# Designing a minibinder for an iron compound ABC transporter ATP-binding protein

The target is the ATP-binding protein of an iron compound ABC transporter from Lactobacillaceae.

Target sequence: MLKASQIDFSYGSKQLFNQFSLSLQEHQITTLIGPNGSGKSTLFRLLTRAIRPSAGTITLDGQDIWQLAAKDFAKKVAIVHQQNQLYDQITVKELVKMGRLPYHSLMGDEENGSARLQQIMQELEIADLADKFIAQLSGGQQQRVWLATALAQEPEYLFLDEPTTYLDLHFQYRFLDLVKKLNRKQNLTICMILHDLNQALQYSNQVILLNQGMIQKQGRPEEVITAQAIRQNFGIDCEMIETEQGKVLLMAGSEAK

Starting minibinder: MKTKDELYDEAKSLYEFYLQFQFGFPPDGEITRESIEEAFDDPDLDPEFYKILRKYKKELEEQ

Folding the sequences together gives this model.
């Protein structure tokens, strides 16, 4: 289990986390929501070992993540960033294969693309794009290529940092449908940052509402995403509507708290 | 068509990606253009990564 235990973190003199603790539910989709400046992206950077906490520990199965070898951590935890570098000289196949770097030997193993890589590219509907340069693809196709690269690491934990922000609505839902399928079929533990609260309601098993570096509420989507909680933490006038498809949050505008 | 600066930024990003898996990068400092130039000719890199990185060297030489 991946856990943050009593961690502190500051950017210079601005304290962001103070004695902060969090555990991710294994094999579930957990969505982190909260206003800008609440610490969501910094928490992702801490949990994925991009930055070190100033106090406390982050452990994976009881072991401090900063005591794991880099390749061993990369076999457990993968991330898809909000914005990714666009490469003119790199084909889809070449980029996805870079996800296998943790598995390469010192002798420069010529491991074939393996049945696993081919399966990943077929599942993400990019196998027919393998010889194209990533720069030639649509934003939705590019995002699936980066997801394929992360899945090539064969992680137990997959982090998705605002994975839908730059996609049009159709591709946002196609991507989230794919994430849900991956969680169910591969038993992945998935943690994502979403700004669309109705997507968080629909696609999450667990939701964490973060504000000012503190967990305001945590639990099932419908228990965390309530008109009161959203009004208090986002300053948005809203109501929860029951439909045949489940609960939907109706946004009515901004209001003073 | 990308500029030389843009090509170096891409090569830097690829090299950072590689170092993260091999050594648990990050170092205190950033990867410099000089570090990238040294990497272009480092035969001890992973062979598949080396082939990819060398594409950027060829493109830079053609500009």

Nothing here is measured: the structures are computed models, and each change in binding is a prediction that reflects how favorably a structure prediction model rates that variant's interface.

## E10Q

The starting design is the first parent sequence. Its Glu10, on helix 1, packs on the target's Gln85 and Tyr87 and hydrogen-bonds to the backbone of Asp88, but its negative charge sits close to that of Asp88. What happens if the charge goes and the shape stays?

The substitution is predicted to be beneficial, and it joins the parent sequence. Gln10 keeps the backbone hydrogen bond and adds one to Asp88 itself. Relief of the repulsion between two acids is the likely reason.

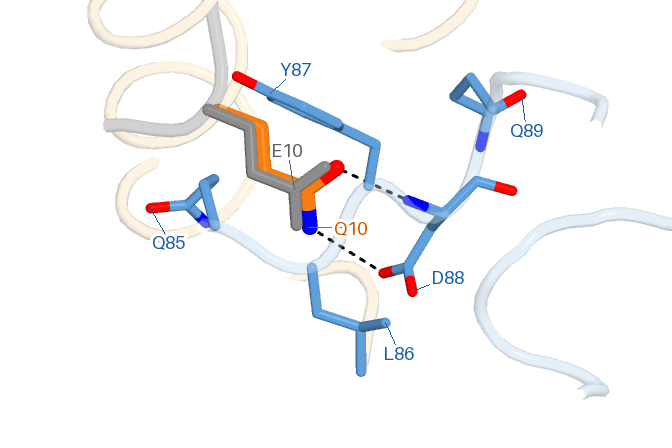
Close-up of E10Q, with the old side chain in gray, the new one in orange and the target's Gln85, Leu86, Tyr87, Asp88 and Gln89 in blue. These views use one predicted model apiece and draw its polar contacts as dashes; the text goes by what most predictions agree on, which may be fewer bonds.

## Q10H, E48L, F49Y

Can position 10 take an aromatic ring while helix 3 changes too? Gln10 holds Asp88 as described. On helix 3, Glu48 packs on the target's His104 and Phe49 packs on Met98.

Together, the three substitutions are predicted to be strongly deleterious, and the parent sequence stays as it was. His10 only grazes the 85–88 stretch, and its hydrogen bonds are gone. Leu48 gains contact with Lys97 and Met98, and Tyr49 stays on Met98. The lost polar contacts at position 10 may matter most, though the three changes can't be separated.

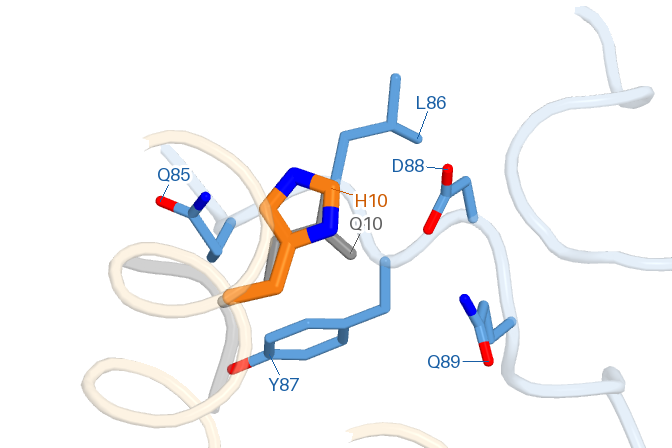
Close-up of Q10H, with the target's Gln85, Leu86, Tyr87, Asp88 and Gln89.

## L14Y

Leu14, in the middle of helix 1, packs on the target's Tyr87, Ile90 and Met98. Would a larger, aromatic side chain serve as well on this greasy patch?

This single substitution is predicted to be strongly harmful, so leucine stays. Tyr14 touches the same three residues, so the contacts don't explain the result. Perhaps the extra bulk and the hydroxyl group are poorly accommodated.

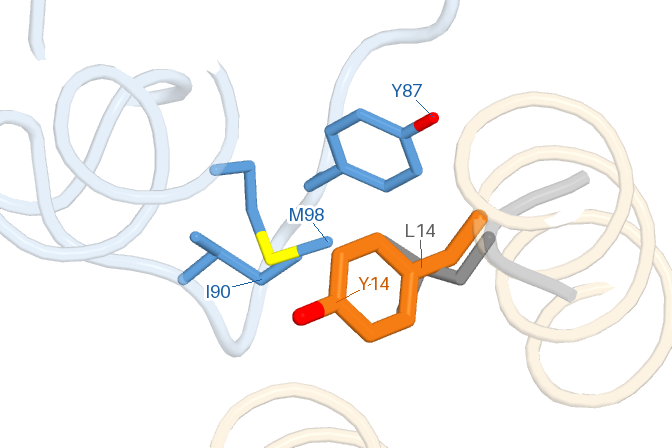
Close-up of L14Y, with the target's Tyr87, Ile90 and Met98.

## E48K

Glu48 packs on the target's His104, with Lys97 in the neighborhood. What does reversing its charge do?

The substitution is predicted to be deleterious and isn't carried forward. Lys48 forms a salt bridge with the target's Glu110, but it also brings a positive charge close to Lys97. Elsewhere, the binder's Asp46 loses its packing on Leu101 and Ile52 loses Met98. Repulsion from Lys97 probably outweighs the new salt bridge.

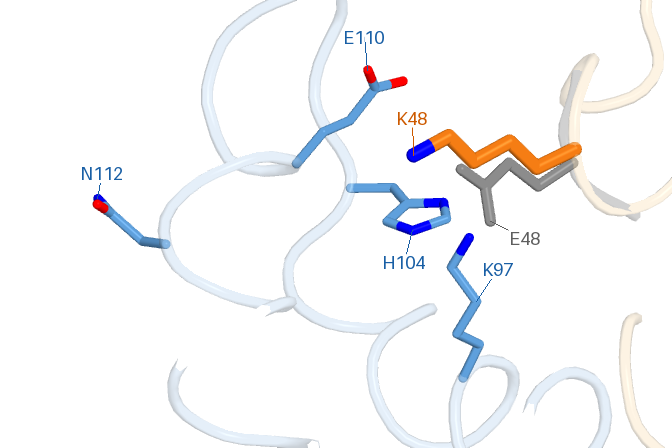
Close-up of E48K, with the target's Lys97, His104, Glu110 and Asn112.

## F21L

Phe21, towards the end of helix 1, packs on the target's Ala74, Leu101, Pro102 and Gln153. Is the ring needed, or will a smaller hydrophobic side chain do?

Leucine is predicted to be helpful here and enters the parent sequence. It gives up Ala74 but keeps the other three contacts, while the binder's Phe17 gains packing on Thr149. The smaller side chain may simply fit better, although the contact changes are mixed: Ile52 loses Met98.

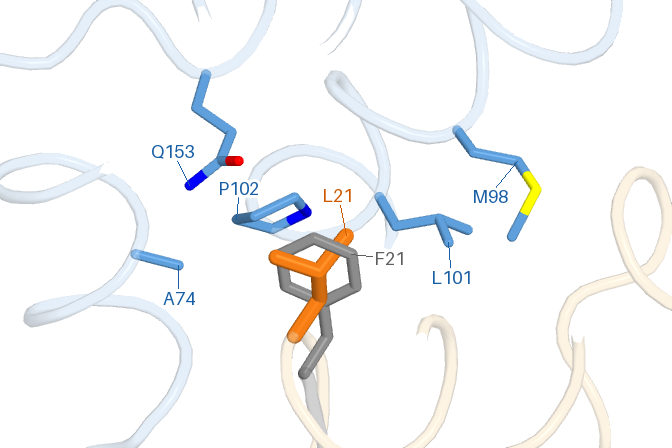
Close-up of F21L, with the target's Ala74, Met98, Leu101, Pro102 and Gln153.

## K2R, I52V, K55R

Here two lysines become arginines and an isoleucine is trimmed. Lys2, in the loop before helix 1, packs on the target's Asp88. On helix 3, Ile52 packs on Ile90 and Glu94, while Lys55 hydrogen-bonds to the backbone of Gln89 and forms a salt bridge with Glu94. Do these conservative swaps change anything?

As a set they are predicted to be beneficial, and all three are carried forward. Arg2 gains a salt bridge with Asp88, Val52 keeps its contacts, and Arg55 keeps its polar contacts while adding Phe133. Arginine's larger charged group may help it hold an acid and pack at once, but no single change can claim the gain.

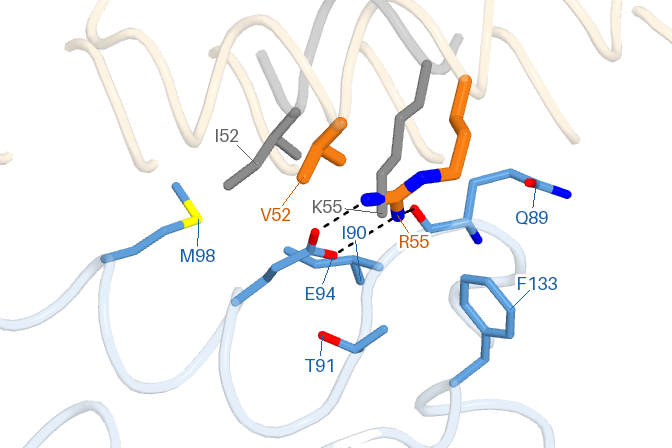
Close-up of K55R and I52V, with the target's Gln89, Ile90, Thr91, Glu94, Met98 and Phe133.

## Q10K, Y56F, E59R

Next to an acid such as Asp88, is more positive charge welcome? Gln10 now packs on the target's Gln85, Leu86 and Tyr87 and hydrogen-bonds to the backbone of Leu86 and Asp88. Tyr56, on helix 3, hydrogen-bonds to the backbone of Asp88 and Gln89. Glu59, near the end of that helix, just brushes Gln89.

The combination is predicted to be strongly deleterious, and the parent sequence is unchanged. Arg59 does form a salt bridge with Asp88, but Lys10 keeps only the hydrogen bond to Leu86's backbone, and Phe56, lacking the hydroxyl, loses both of its own. The lost hydrogen bonds plausibly cost more than the added charge returns.

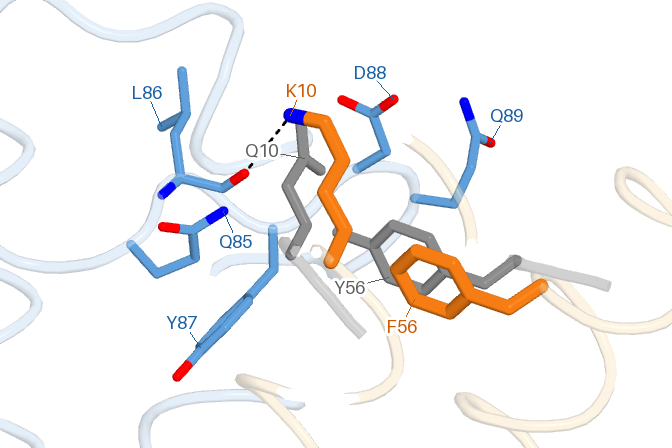
Close-up of Q10K and Y56F, with the target's Gln85, Leu86, Tyr87, Asp88 and Gln89.

## G24V

Gly24 lies in the loop after helix 1 and only lightly meets the target's Arg49 and Ala70. Could a side chain here fill some space?

The substitution is predicted to be harmful, and glycine stays. Val24 makes no steady contact with the target, and nearby Leu21 loses its packing on Leu101 and Pro102. The added bulk may disturb the loop and, through it, the end of the helix.

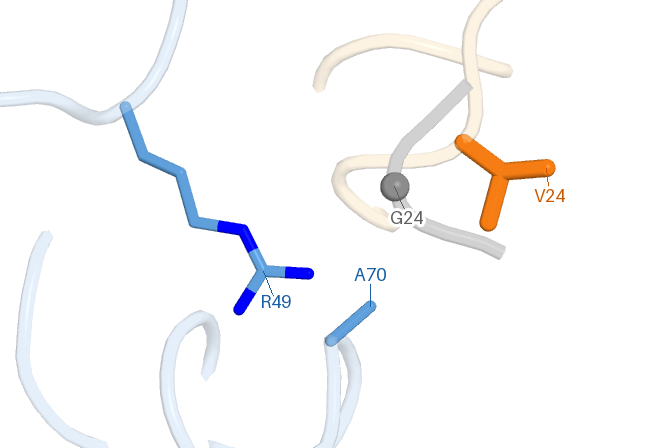
Close-up of G24V, with the target's Arg49 and Ala70.

## E48D

In the current parent sequence, Glu48 forms a salt bridge with the target's Lys97. Does a shorter acid manage the same?

This one is predicted to be neutral, and glutamate is kept. Asp48 retains the salt bridge and packs on Lys97, which fits the idea that the negative charge matters more here than the side chain's length.

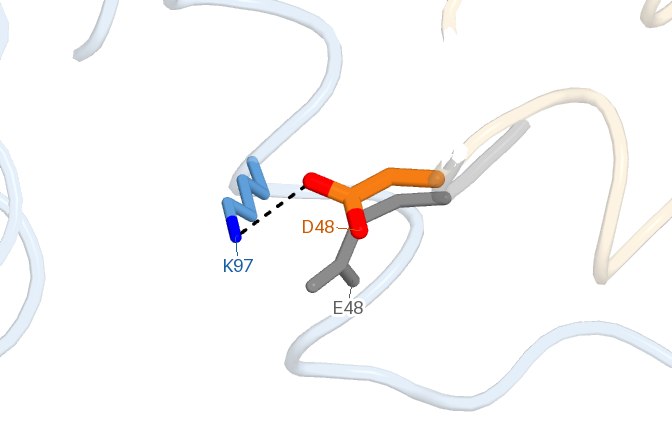
Close-up of E48D, with the target's Lys97.

## R2I, Q10E, L14V, E59R

Four positions change at once around the target's 85–90 stretch. Arg2 pairs with Asp88, Gln10 holds the backbone of Leu86 and Asp88, Leu14 packs on Tyr87 and Ile90, and Glu59 barely reaches Gln89. Can the binder absorb all of this?

The set is predicted to be strongly harmful, and none of it is kept. Ile2 can't form the salt bridge, Glu10 again sits close to Asp88, Val14 packs on Tyr87, Ile90 and Met98, and Arg59 hydrogen-bonds to Gln89. Tyr56 also loses its backbone hydrogen bonds. A poorer charge balance around Asp88 is a reasonable suspect, but the blame can't be divided.

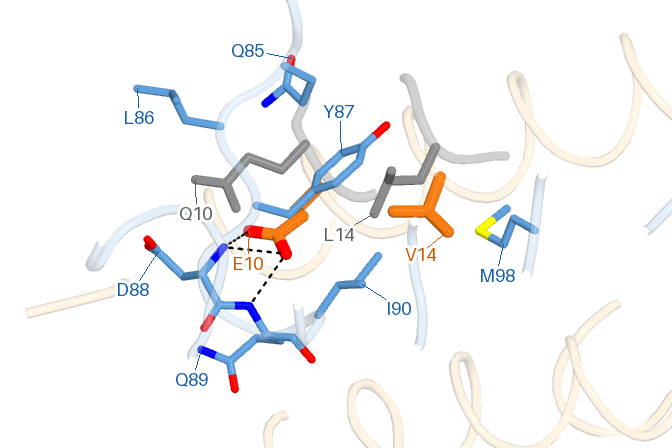
Close-up of Q10E and L14V, with the target's Gln85, Leu86, Tyr87, Asp88, Gln89, Ile90 and Met98.

## Y56L

Tyr56 packs on the target's Gln89 and hydrogen-bonds to the backbone of Asp88 and Gln89. What if it is replaced alone, by a purely hydrophobic residue?

The substitution is predicted to be deleterious, so tyrosine remains. Leu56 packs on Tyr87 instead, and its own backbone hydrogen-bonds there, but both of the tyrosine's hydrogen bonds vanish. Leucine has no polar group in its side chain to replace them.

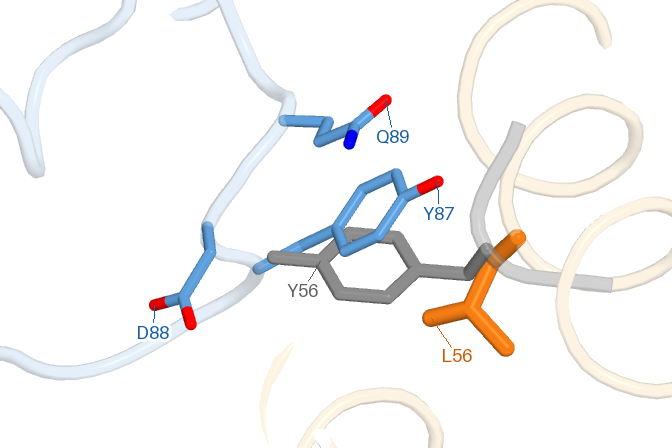
Close-up of Y56L, with the target's Tyr87, Asp88 and Gln89.

## M1H, Q20V, F25P, E59A

These four substitutions fall where the binder does little: Met1 and Phe25 make no steady contact, Gln20 barely meets the target's Ala70, and Glu59 barely meets Gln89. Is there anything to gain at the margins?

Together they are predicted to be beneficial, and all four join the parent sequence. The visible change is at Pro25, which packs on Ala50 and Trp66, while neighboring Gln22 gains Lys71 and Leu101. His1, Val20 and Ala59 touch no more than before. Proline's nonpolar ring suits a tryptophan, but the gain belongs to the group.

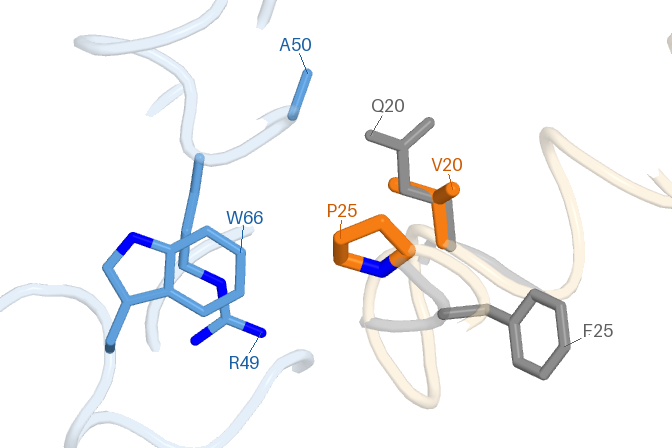
Close-up of F25P and Q20V, with the target's Arg49, Ala50 and Trp66.

## Q10E

Gln10 now packs on the target's Gln85, Leu86, Tyr87 and Asp88, with hydrogen bonds to the backbone of Leu86 and Asp88. Does restoring the original acid, by itself, still matter?

It is predicted to be neutral, and glutamine stays. Glu10 keeps the hydrogen bond to Asp88's backbone but loses the one to Leu86, and Arg2 loses its salt bridge with Asp88. Why these losses cost so little isn't clear from the contacts.

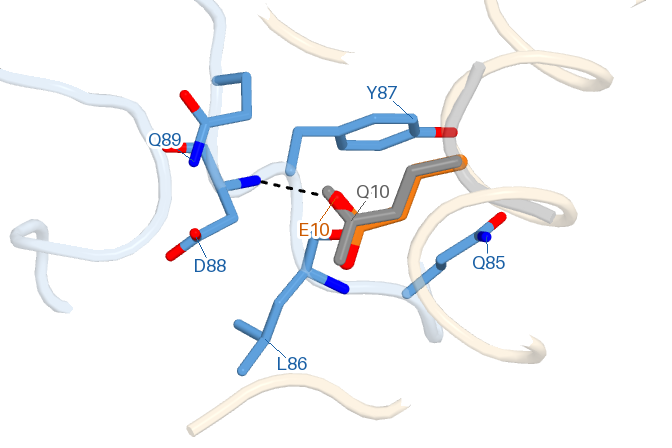
Close-up of Q10E, with the target's Gln85, Leu86, Tyr87, Asp88 and Gln89.

## Q10F, L14Y, F49K

Could aromatic rings at 10 and 14 take over, with a lysine at 49? Gln10 provides polar contacts around Asp88, Leu14 packs on the target's Tyr87 and Ile90, and Phe49 packs on Met98.

The trio is predicted to be strongly deleterious and is dropped. The model no longer places the binder with confidence, so there are no new contacts to interpret. Phe10 can't make glutamine's side-chain hydrogen bonds, and Lys49 puts a charge where a ring met methionine; either could contribute.

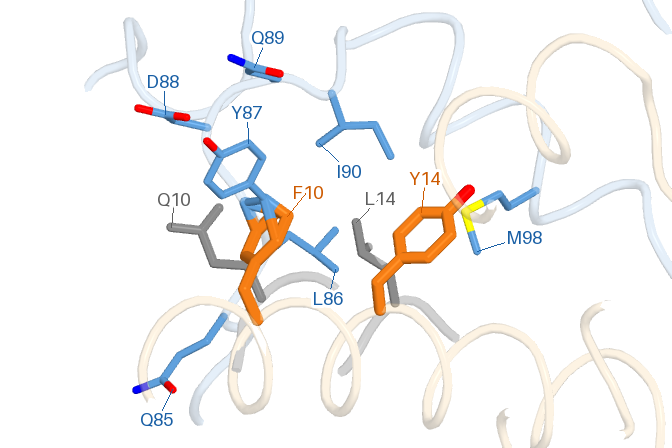
Close-up of Q10F and L14Y, with the target's Gln85, Leu86, Tyr87, Asp88, Gln89, Ile90 and Met98.

## S13T, L14R, Y18L, F49M

Ser13 hydrogen-bonds to the target's Tyr87, Leu14 packs on Tyr87 and Ile90, Tyr18 packs on Leu101, and Phe49 packs on Met98. How much of this core can be exchanged at once?

The combination is predicted to be strongly harmful, and the parent sequence stands. Again the binder's placement is too uncertain to read contacts from. A charged arginine in leucine's hydrophobic setting is one plausible cause among four changes.

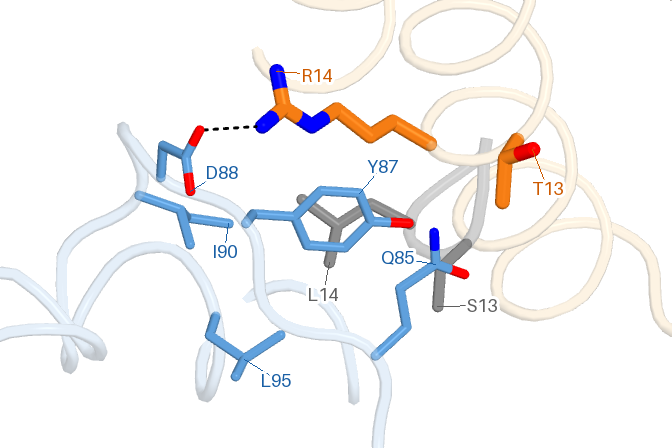
Close-up of L14R and S13T, with the target's Gln85, Tyr87, Asp88, Ile90 and Leu95.

## F40W, D44E, E48D

Phe40 on helix 2 and Asp44 in the following loop make no steady contact with the target; Glu48 pairs with Lys97. Do the two distant positions have any influence?

The set is predicted to be neutral and isn't adopted. Trp40 and Glu44 still touch nothing steadily, and Asp48 keeps the salt bridge, so the contacts agree with the outcome.

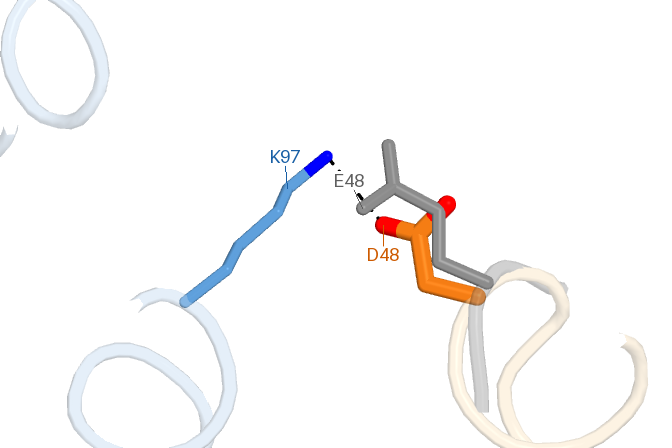
Close-up of E48D, with the target's Lys97.

## F17V, P25G, E48D

Phe17, on helix 1, packs on the target's Met98, Trp146 and Thr149; Pro25 packs on Ala50 and Trp66; Glu48 pairs with Lys97. Can two hydrophobic contacts be trimmed?

Predicted to be neutral overall, the trio leaves the parent sequence unchanged. Val17 loses only Thr149, Gly25 loses all steady contact, and Asp48 holds Lys97. Gln22 now hydrogen-bonds to Lys71, which may offset some of the loss.

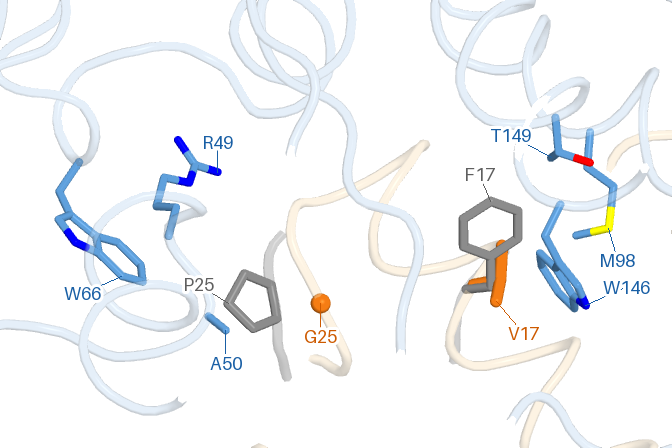
Close-up of F17V and P25G, with the target's Arg49, Ala50, Trp66, Met98, Trp146 and Thr149.

## The final design

The best design is the parent sequence that has stood since M1H, Q20V, F25P and E59A joined E10Q, F21L, K2R, I52V and K55R. It is predicted to bind far better than the starting design, with a confidently modelled interface.

Final design: HRTKDELYDQAKSLYEFYLVLQFGPPPDGEITRESIEEAFDDPDLDPEFYKVLRRYKKALEEQ

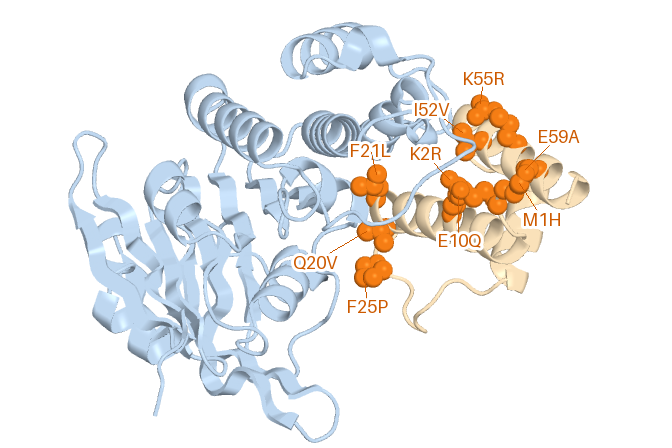
The whole final complex, with the target in pale blue, the binder in pale orange and the side chains that differ from the start as orange spheres.

## What this target wants from a binder

The predictions favor a hydrophobic stripe along helix 1, framed by polar and charged contacts. Leu14 sits on the target's Tyr87 and Ile90; tyrosine alone fails there, and valine and arginine fail only in company. Position 21 prefers leucine to phenylalanine. Phe17 and Pro25 make good contacts, yet trimming both costs little. Phe49 covers Met98, and every set that replaces it does badly, though never in isolation.

Around Asp88, the binder needs side chains that can hydrogen-bond to the backbone. Tyr56 does this, and losing it hurts. Gln10 does too, but its edge over glutamate is clear only in the starting design. Histidine, lysine and phenylalanine at position 10 appear only in failing sets.

Charge should complement the target: an acid at 48 for Lys97, where glutamate and aspartate are equivalent and lysine is harmful, and, more tentatively, arginines at 2 and 55 for Asp88 and Glu94. Glycine is best left at 24. Above all, the predictions advise against trading polar contacts near Asp88 for grease, or placing positive charge beside Lys97.